Mutations in a minibinder against adenosylcobinamide kinase

The target is bacterial adenosylcobinamide kinase, with the sequence: MIFIIGGENQGKLEYLFNISRFKKEDVVDCLNVDGLKAEEILMSNKPVIYNFNNLIKELLVVYDDEEKVKENIKKMIKENRKAVIISNEIGYGIVPIDKFERRYRELTGRICCEIAKESKEVHRVICGIGTIIKGEEND

The starting design is a 78-residue minibinder: SRFKSPRAKDLYERVMKKAEEPSRDLQEALRLVAEGKSEEAVKLLKKVQKNPKYQYGEIGGLIRYLIKVLEKEIAESQ

The predicted pose of the binder on its target:
């Protein structure tokens, strides 16, 4: 599993295309997905999952239970071990006033730590430039 | 009330709880859901989503999810 993180609009997907043979057809974009699509993505074997933080947000709507979201994502990780996961970094700004947004922020942080632990490589992309922050393979 | 599925009922209740002061359109849409008038409810819920109050956040997610559940029920009944 490869995990790619960075701020919004930092060129994370373009970076993946530059370092790999993945194409647009390999990508599921989690931006603006609904609860049924979110559950479908959990069960899929798509090679690249883009805007993964939005998947977490929608799954929190579906389950209304942080532990159930974590359980289902752990299952997906085990069943789709070759996936590339691309997520925005969350939690660097002002703490949200809205309770749901605070839950989402905390949950995303915990899940991203788990994904990073299970990933062979973690890349951070800033202004289109990627840095490997975990991994020994530079193939 | 005549919910088509347990998931539709659950989403109805969650929308009711999260929509503290629902607009007239949202109130009517939820009534249609409870009456099992799924096609009419979907049309009105999509109108509701054009209101910025209901596009984003938890309530926006719940309404999108409810629409998709109802659309699936409509397709399966045909």
């Amino acid at each position: 599993m490869i995990f790619i993180i960075g701020g919004e609009n930092q060129g994370k997907l373009e970076y993946l295309f530059n370092i790999s043979r993945f194409k647009k057809e390999d990508v599921v974009d989690c931006l603006n997905v609904d609860g049924l699509k979110a559950e479908e993505i959990l069960m899929s074997n798509k090679p690249v999952i883009y805007n993964f933080n939005n998947l977490i947000k929608e799954l929190l709507v579906v389950y209304d239970d942080e532990e159930k979201v974590k359980e289902n994502i752990k299952k997906m990780i085990k069943e789709n071990r070759k996936a590339v996961i691309i997520s925005n970094e969350i939690g660097y700004g002002i703490v949200p006033i809205d309770k749901f947004e605070r839950r989402y922020r905390e949950l995303t942080g915990r899940i991203c730590c788990e994904i990073a632990k299970e990933s062979k490589e973690v890349h951070r992309v800033i202004c289109g430039i990627g840095t490997i922050i975990k991994g020994e393979e530079n193939d | 009330s005549r919910f088509k599925s347990p998931r539709a009922k659950d989403l109805y209740e969650r929308v009711m709880k999260k929509a503290e002061e629902p607009s007239r359109d949202l109130q009517e849409a939820l009534r249609l859901v409870a009456e099992g008038k799924s096609e009419e409810a979907v049309k009105l819920l999509k109108k509701v989503q054009k209101n910025p109050k209901y596009q984003y956040g938890e309530i926006g997610g719940l309404i999108r999810y409810l629409i998709k559940v109802l659309e699936k029920e409509i397709a399966e009944s045909q």

All structures and binding outcomes here are computed predictions, and none has been measured experimentally.

Step 1 makes E58M and R64Y in the starting design, and the pair is predicted to destabilize the complex. Binder Glu58 originally rests against target Phe100, near the like charge of target Asp64, while binder Arg64 forms a salt bridge with target Glu58. Methionine would remove a repulsion, but tyrosine cannot replace the bridging charge. The variant has no reliable placement on the target, and the two effects cannot be separated.

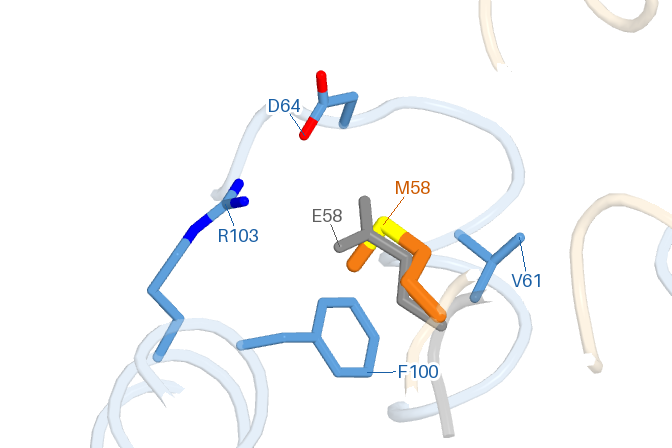
E58M overlaid on the earlier pose near target Val61, Asp64, Phe100 and Arg103, with the old side chain gray, the new one orange and target residues blue. Only one of the repeated predictions is pictured each time, with dashes for its possible hydrogen bonds; the description keeps to bonds found in a majority of the models.

Step 2 tries Y65I, which is expected to reduce affinity. Tyr65, on binder helix 4, lies against target Gly35, Leu36 and Val62 and hydrogen bonds to target Glu39. With isoleucine, the binding mode becomes uncertain. The shorter, branched side chain probably cannot cover the patch as the flat ring does.

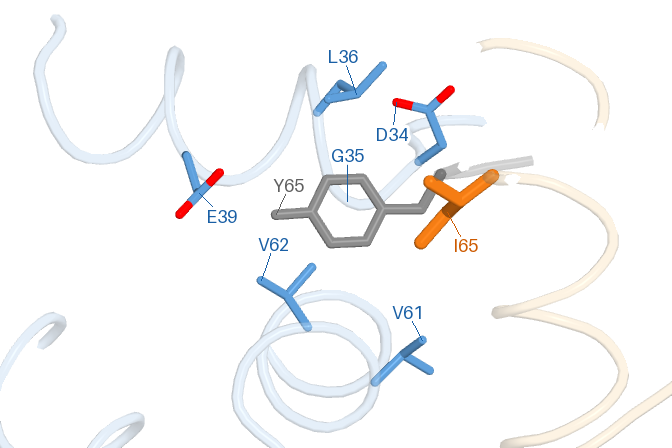
Y65I among target Gly35, Leu36, Glu39 and Val62.

Step 3 introduces Y56R, and predicted binding is about unchanged. Neither tyrosine nor arginine at this binder loop position keeps a consistent contact with the target, which may be why such different side chains are tolerated. The starting design remains the incumbent, the best design so far.

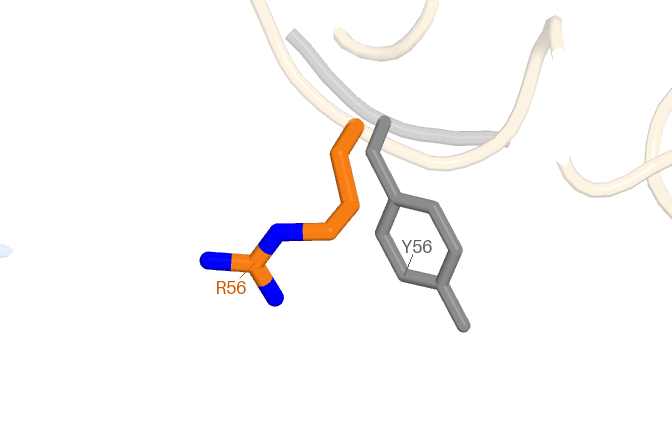
Y56R, with no target residue near enough to be drawn.

In step 4, G57N gives a poorer predicted binder. Binder Gly57 sits in the loop and only grazes target Glu101, and the asparagine variant cannot be placed with confidence. So light a contact explains little, though the loop may need glycine's backbone freedom or lack room for a side chain.

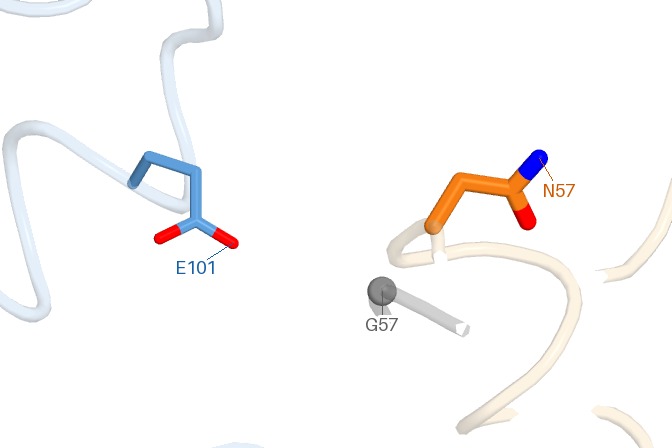
G57N beside target Glu101.

Step 5 combines R64K with Y65I and is predicted to bind worse. Lysine keeps the positive charge that binder Arg64 offers target Glu58, but isoleucine again removes the ring covering target Gly35, Leu36 and Val62. No clear binding mode emerges. Since Y65I is unfavorable alone, this says little about lysine.

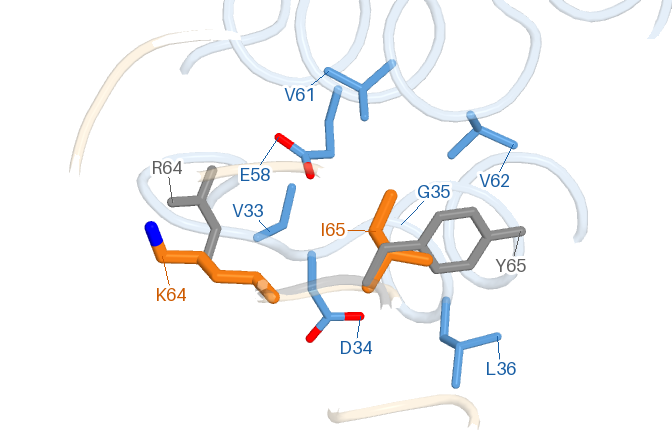
R64K and Y65I overlaid on the earlier pose, near target Gly35, Leu36, Glu58 and Val62.

Step 6 pairs G61Y with Y65A, a combination predicted to impair binding. Binder Gly61 lightly touches target Glu58 and Val61, so the mutations add a ring there while removing the one a helical turn away. The variant's position on the target is uncertain. Crowding at binder position 61 and the uncovering of target Leu36 and Val62 are both plausible causes.

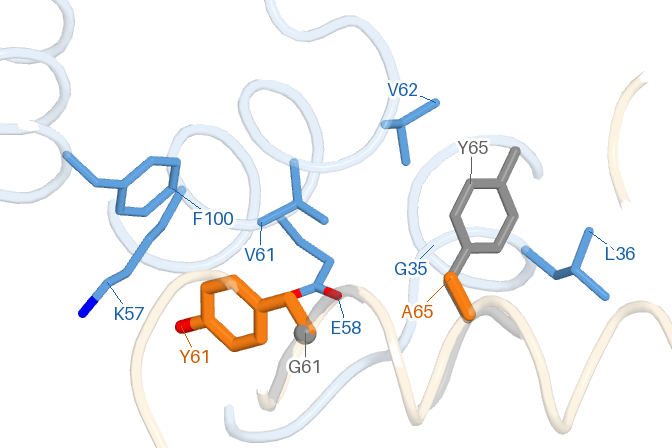
G61Y and Y65A overlaid on the earlier pose, near target Leu36, Glu58, Val61, Val62 and Phe100.

Step 7 makes R14N and V69Y, which together are expected to reduce affinity. Arg14, on binder helix 1, hydrogen bonds to the backbone of target Val61, and binder Val69 leans on target Leu36. Asparagine may be too short for the first role and tyrosine too bulky for the second, but there is no dependable model of the variant to distinguish these explanations.

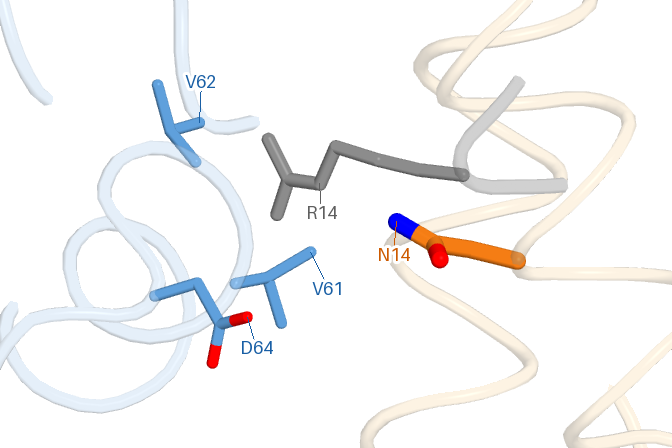
R14N near target Val61, Val62 and Asp64.

Step 8 tests R64Y alone, and it is predicted to destabilize the complex. A neutral ring cannot make the salt bridge from binder Arg64 to target Glu58, and the binder no longer settles in a clear position. This mutation could therefore account for step 1, leaving the effect of E58M open.

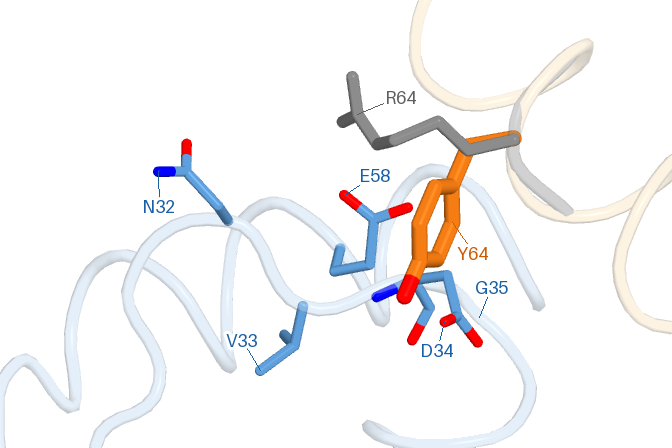
R64Y overlaid on the earlier pose, near target Asn32, Val33, Asp34, Gly35 and Glu58.

Step 9 introduces A8S and K68G, and the variant is predicted to bind far better. Binder position 8 has no lasting target contact as either residue. Binder Lys68 lies against target Asp34 and Leu36, whereas glycine hardly reaches them, and binder Arg64 now packs against target Asp34. Removing the lysine may make room for that arginine, although a contribution from A8S cannot be excluded. Both mutations are carried forward in the new incumbent.

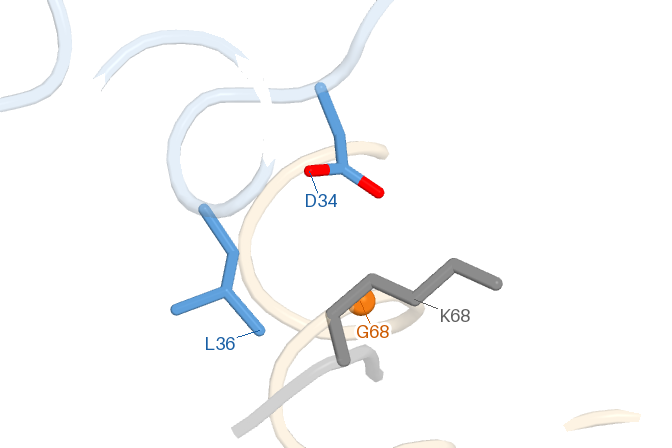
K68G beside target Asp34 and Leu36.

Step 10 applies R64K and Y65E, giving a much poorer predicted binder. In the incumbent, binder Arg64 engages target Asp34 and Glu58, and binder Tyr65 covers target Gly35, Leu36 and Val62 while bonding to target Glu39. The variant has no trustworthy placement. Glutamate would bring negative charge to a nonpolar patch bordered by acids, and lysine may imitate arginine's broad, flat tip poorly.

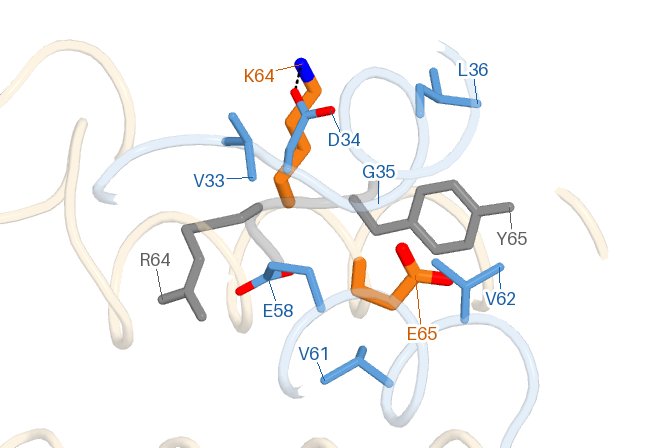
R64K and Y65E near target Asp34, Gly35, Leu36, Glu58 and Val62.

Step 11 makes G60E, which is expected to enhance affinity greatly. Neither glycine nor glutamate at this position in binder helix 4 holds a target contact. The gains appear in the neighboring binder loop, where Tyr56 now rests on target Asp98 and Glu101, and the backbone of binder Gly57 hydrogen bonds to target Glu101. Glutamate favors a helix more than glycine does, so it may steady the helix and position the loop. This variant becomes the incumbent.

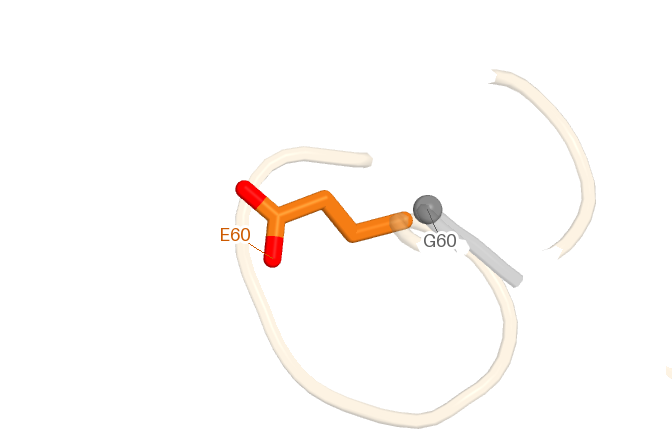
G60E, with no target residue near enough to be drawn.

In step 12, R14E and Y65E are predicted to impair binding severely. Glutamate cannot donate the hydrogen bond that binder Arg14 gives the backbone of target Val61, nor supply the ring that binder Tyr65 lays over target Gly35, Leu36 and Val62. The variant's binding mode is unresolved. Two added negative charges probably also suit this acidic surface badly.

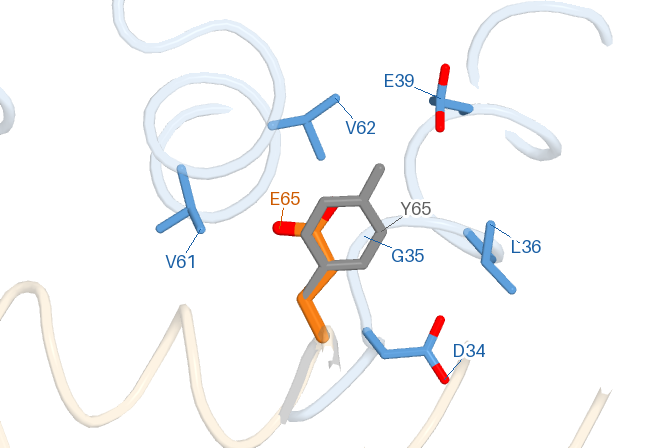
Y65E overlaid on the earlier pose, near target Asp34, Gly35, Leu36, Glu39 and Val62.

Step 13 combines R14M and R64H, and the result is predicted to bind far worse. Binder Arg64 by now lies along target Asn32, Val33 and Asp34, hydrogen bonds to the backbone of that valine and bridges to target Glu58. Histidine is shorter and mostly uncharged, while methionine cannot reproduce the hydrogen bond of binder Arg14. Either loss could explain why no convincing complex is modelled.

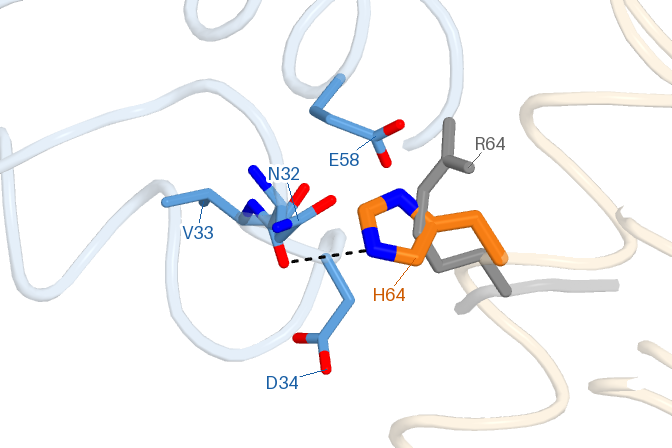
R64H near target Asn32, Val33, Asp34 and Glu58.

Step 14 tries G57K with R64V, which is predicted to destabilize the complex strongly. Valine has neither the reach nor the charge that lets binder Arg64 span target Val33 and Glu58. Lysine at binder position 57 might also distort the backbone that bonds to target Glu101. The variant cannot be positioned reliably, and each mutation's share is unknown.

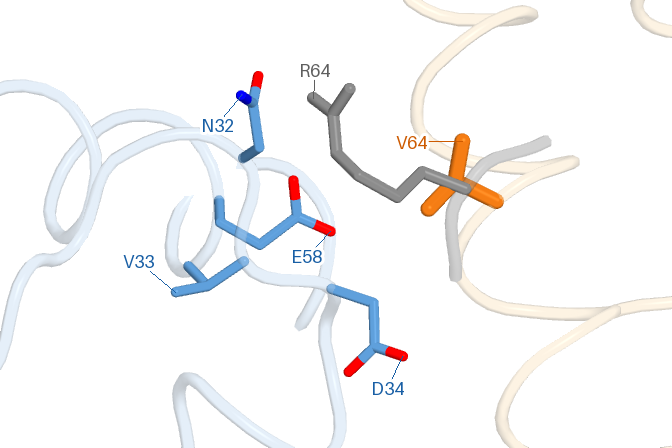
R64V near target Asn32, Val33, Asp34 and Glu58.

Step 15 makes R14V and Y65F, and the pair is expected to reduce affinity sharply. Binder Phe65 keeps the tyrosine's packing against target Gly35, Leu36 and Val62. Binder Val14 loses the hydrogen bond to the backbone of target Val61, and a new salt bridge from binder Lys18 to target Asp64 apparently does not compensate. The contacts point toward the missing arginine, although the missing tyrosine hydroxyl may matter too.

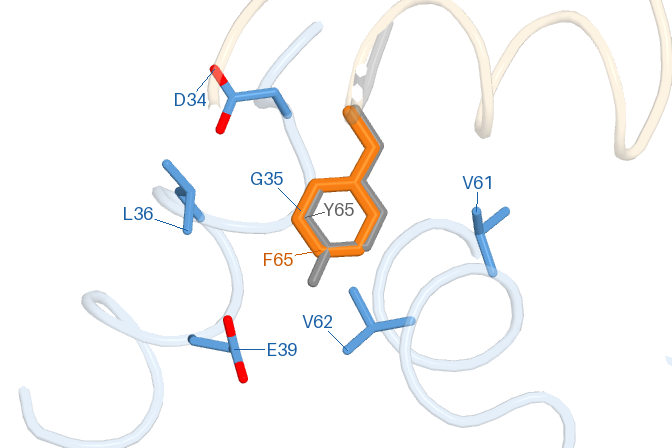
Y65F among target Gly35, Leu36, Glu39 and Val62.

Step 16 brings together Y56R and E58M, which are predicted to improve binding. Binder Arg56 only brushes target Glu101, giving up the tyrosine's packing there and on target Asp98. Binder Met58 keeps the contact with target Phe100 and adds packing against target Val61 and Asp64, without glutamate's charge repulsion. Methionine is the likelier source of the gain, but Y56R was tested alone only on the starting design, so this remains an inference. Both mutations join the incumbent.

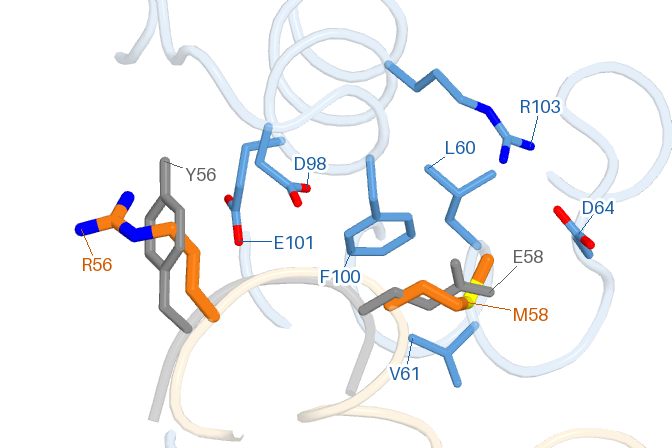
Y56R and E58M near target Val61, Asp64, Asp98, Phe100 and Glu101.

Step 17 applies M58E and G68K, producing a far poorer predicted binder. Binder Glu58 again sits near the negative charge of target Asp64 and loses the packing on target Val61, while binder Lys68 returns to target Asp34 and Leu36. Binder Arg64 no longer packs against target Asp34, and the bond from binder Gly57 to target Glu101 disappears. This fits the explanations for steps 9 and 16 without isolating either reversal.

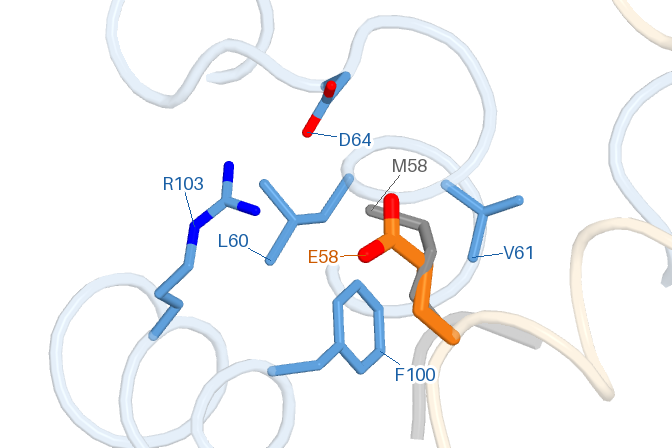
M58E near target Leu60, Val61, Asp64, Phe100 and Arg103.

Step 18 introduces R7H and G61F, and the variant is predicted to bind much worse. Histidine loses the salt bridge from binder Arg7 to target Glu39. Binder Phe61 presses against target Lys57, Glu58, Val61 and Phe100, where glycine made only glancing contact, but its neighbors rearrange. Binder Tyr65 trades target Leu36 and Glu39 for target Val61 and Glu58, and binder Arg64 loses its packing on target Asp34. The new ring may be displacing more useful contacts, though the lost salt bridge could also be responsible.

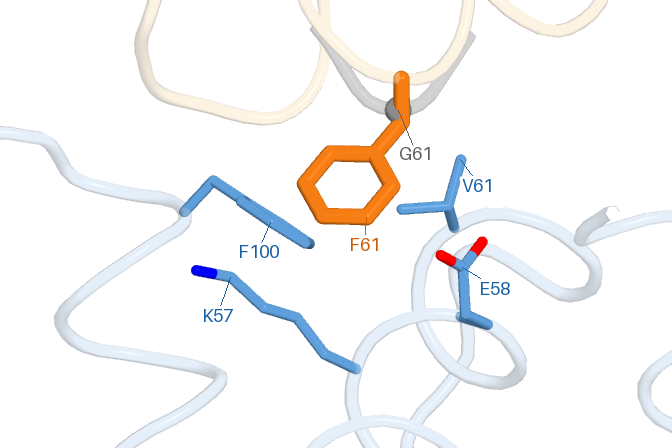
G61F among target Lys57, Glu58, Val61 and Phe100.

The best design overall is the incumbent from step 16, which carries A8S, Y56R, E58M, G60E and K68G. Its interface is modelled with confidence, and it is predicted to bind far better than the starting design.

Its sequence is: SRFKSPRSKDLYERVMKKAEEPSRDLQEALRLVAEGKSEEAVKLLKKVQKNPKYQRGMIEGLIRYLIGVLEKEIAESQ

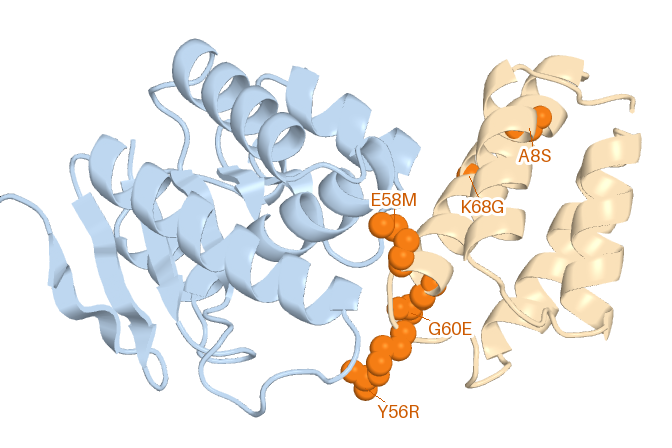
The whole final complex, with the target pale blue, the binder pale orange and side chains that differ from the start as orange spheres.

The predictions favor a binder that meets this target's acids and exposed backbone with arginines and covers its nonpolar patches with uncharged side chains. On binder helix 4, Arg64 reaches target Glu58, Asp34 and the Val33 backbone, while binder Tyr65 covers target Gly35, Leu36 and Val62 and bonds to target Glu39. A flexible, nonpolar methionine at binder position 58 appears to suit target Val61, Asp64 and Phe100. Binder Leu62 and Lys72 add packing against target Val61 and Leu36, respectively. From helix 1, binder Arg7 pairs with target Glu39 and binder Arg14 bonds to the backbone of target Val61 and Val62, though neither arginine is tested alone.

The predictions also favor glycine at binder position 57, probably glycine at 61 and 68, and glutamate over glycine at 60, where no steady target contact is made. The changes they suggest avoiding are replacing binder Arg64 or Tyr65, shortening the two contacting arginines of helix 1, placing acidic residues at binder positions 14, 58 or 65, and adding bulk that may push neighboring side chains off their partners.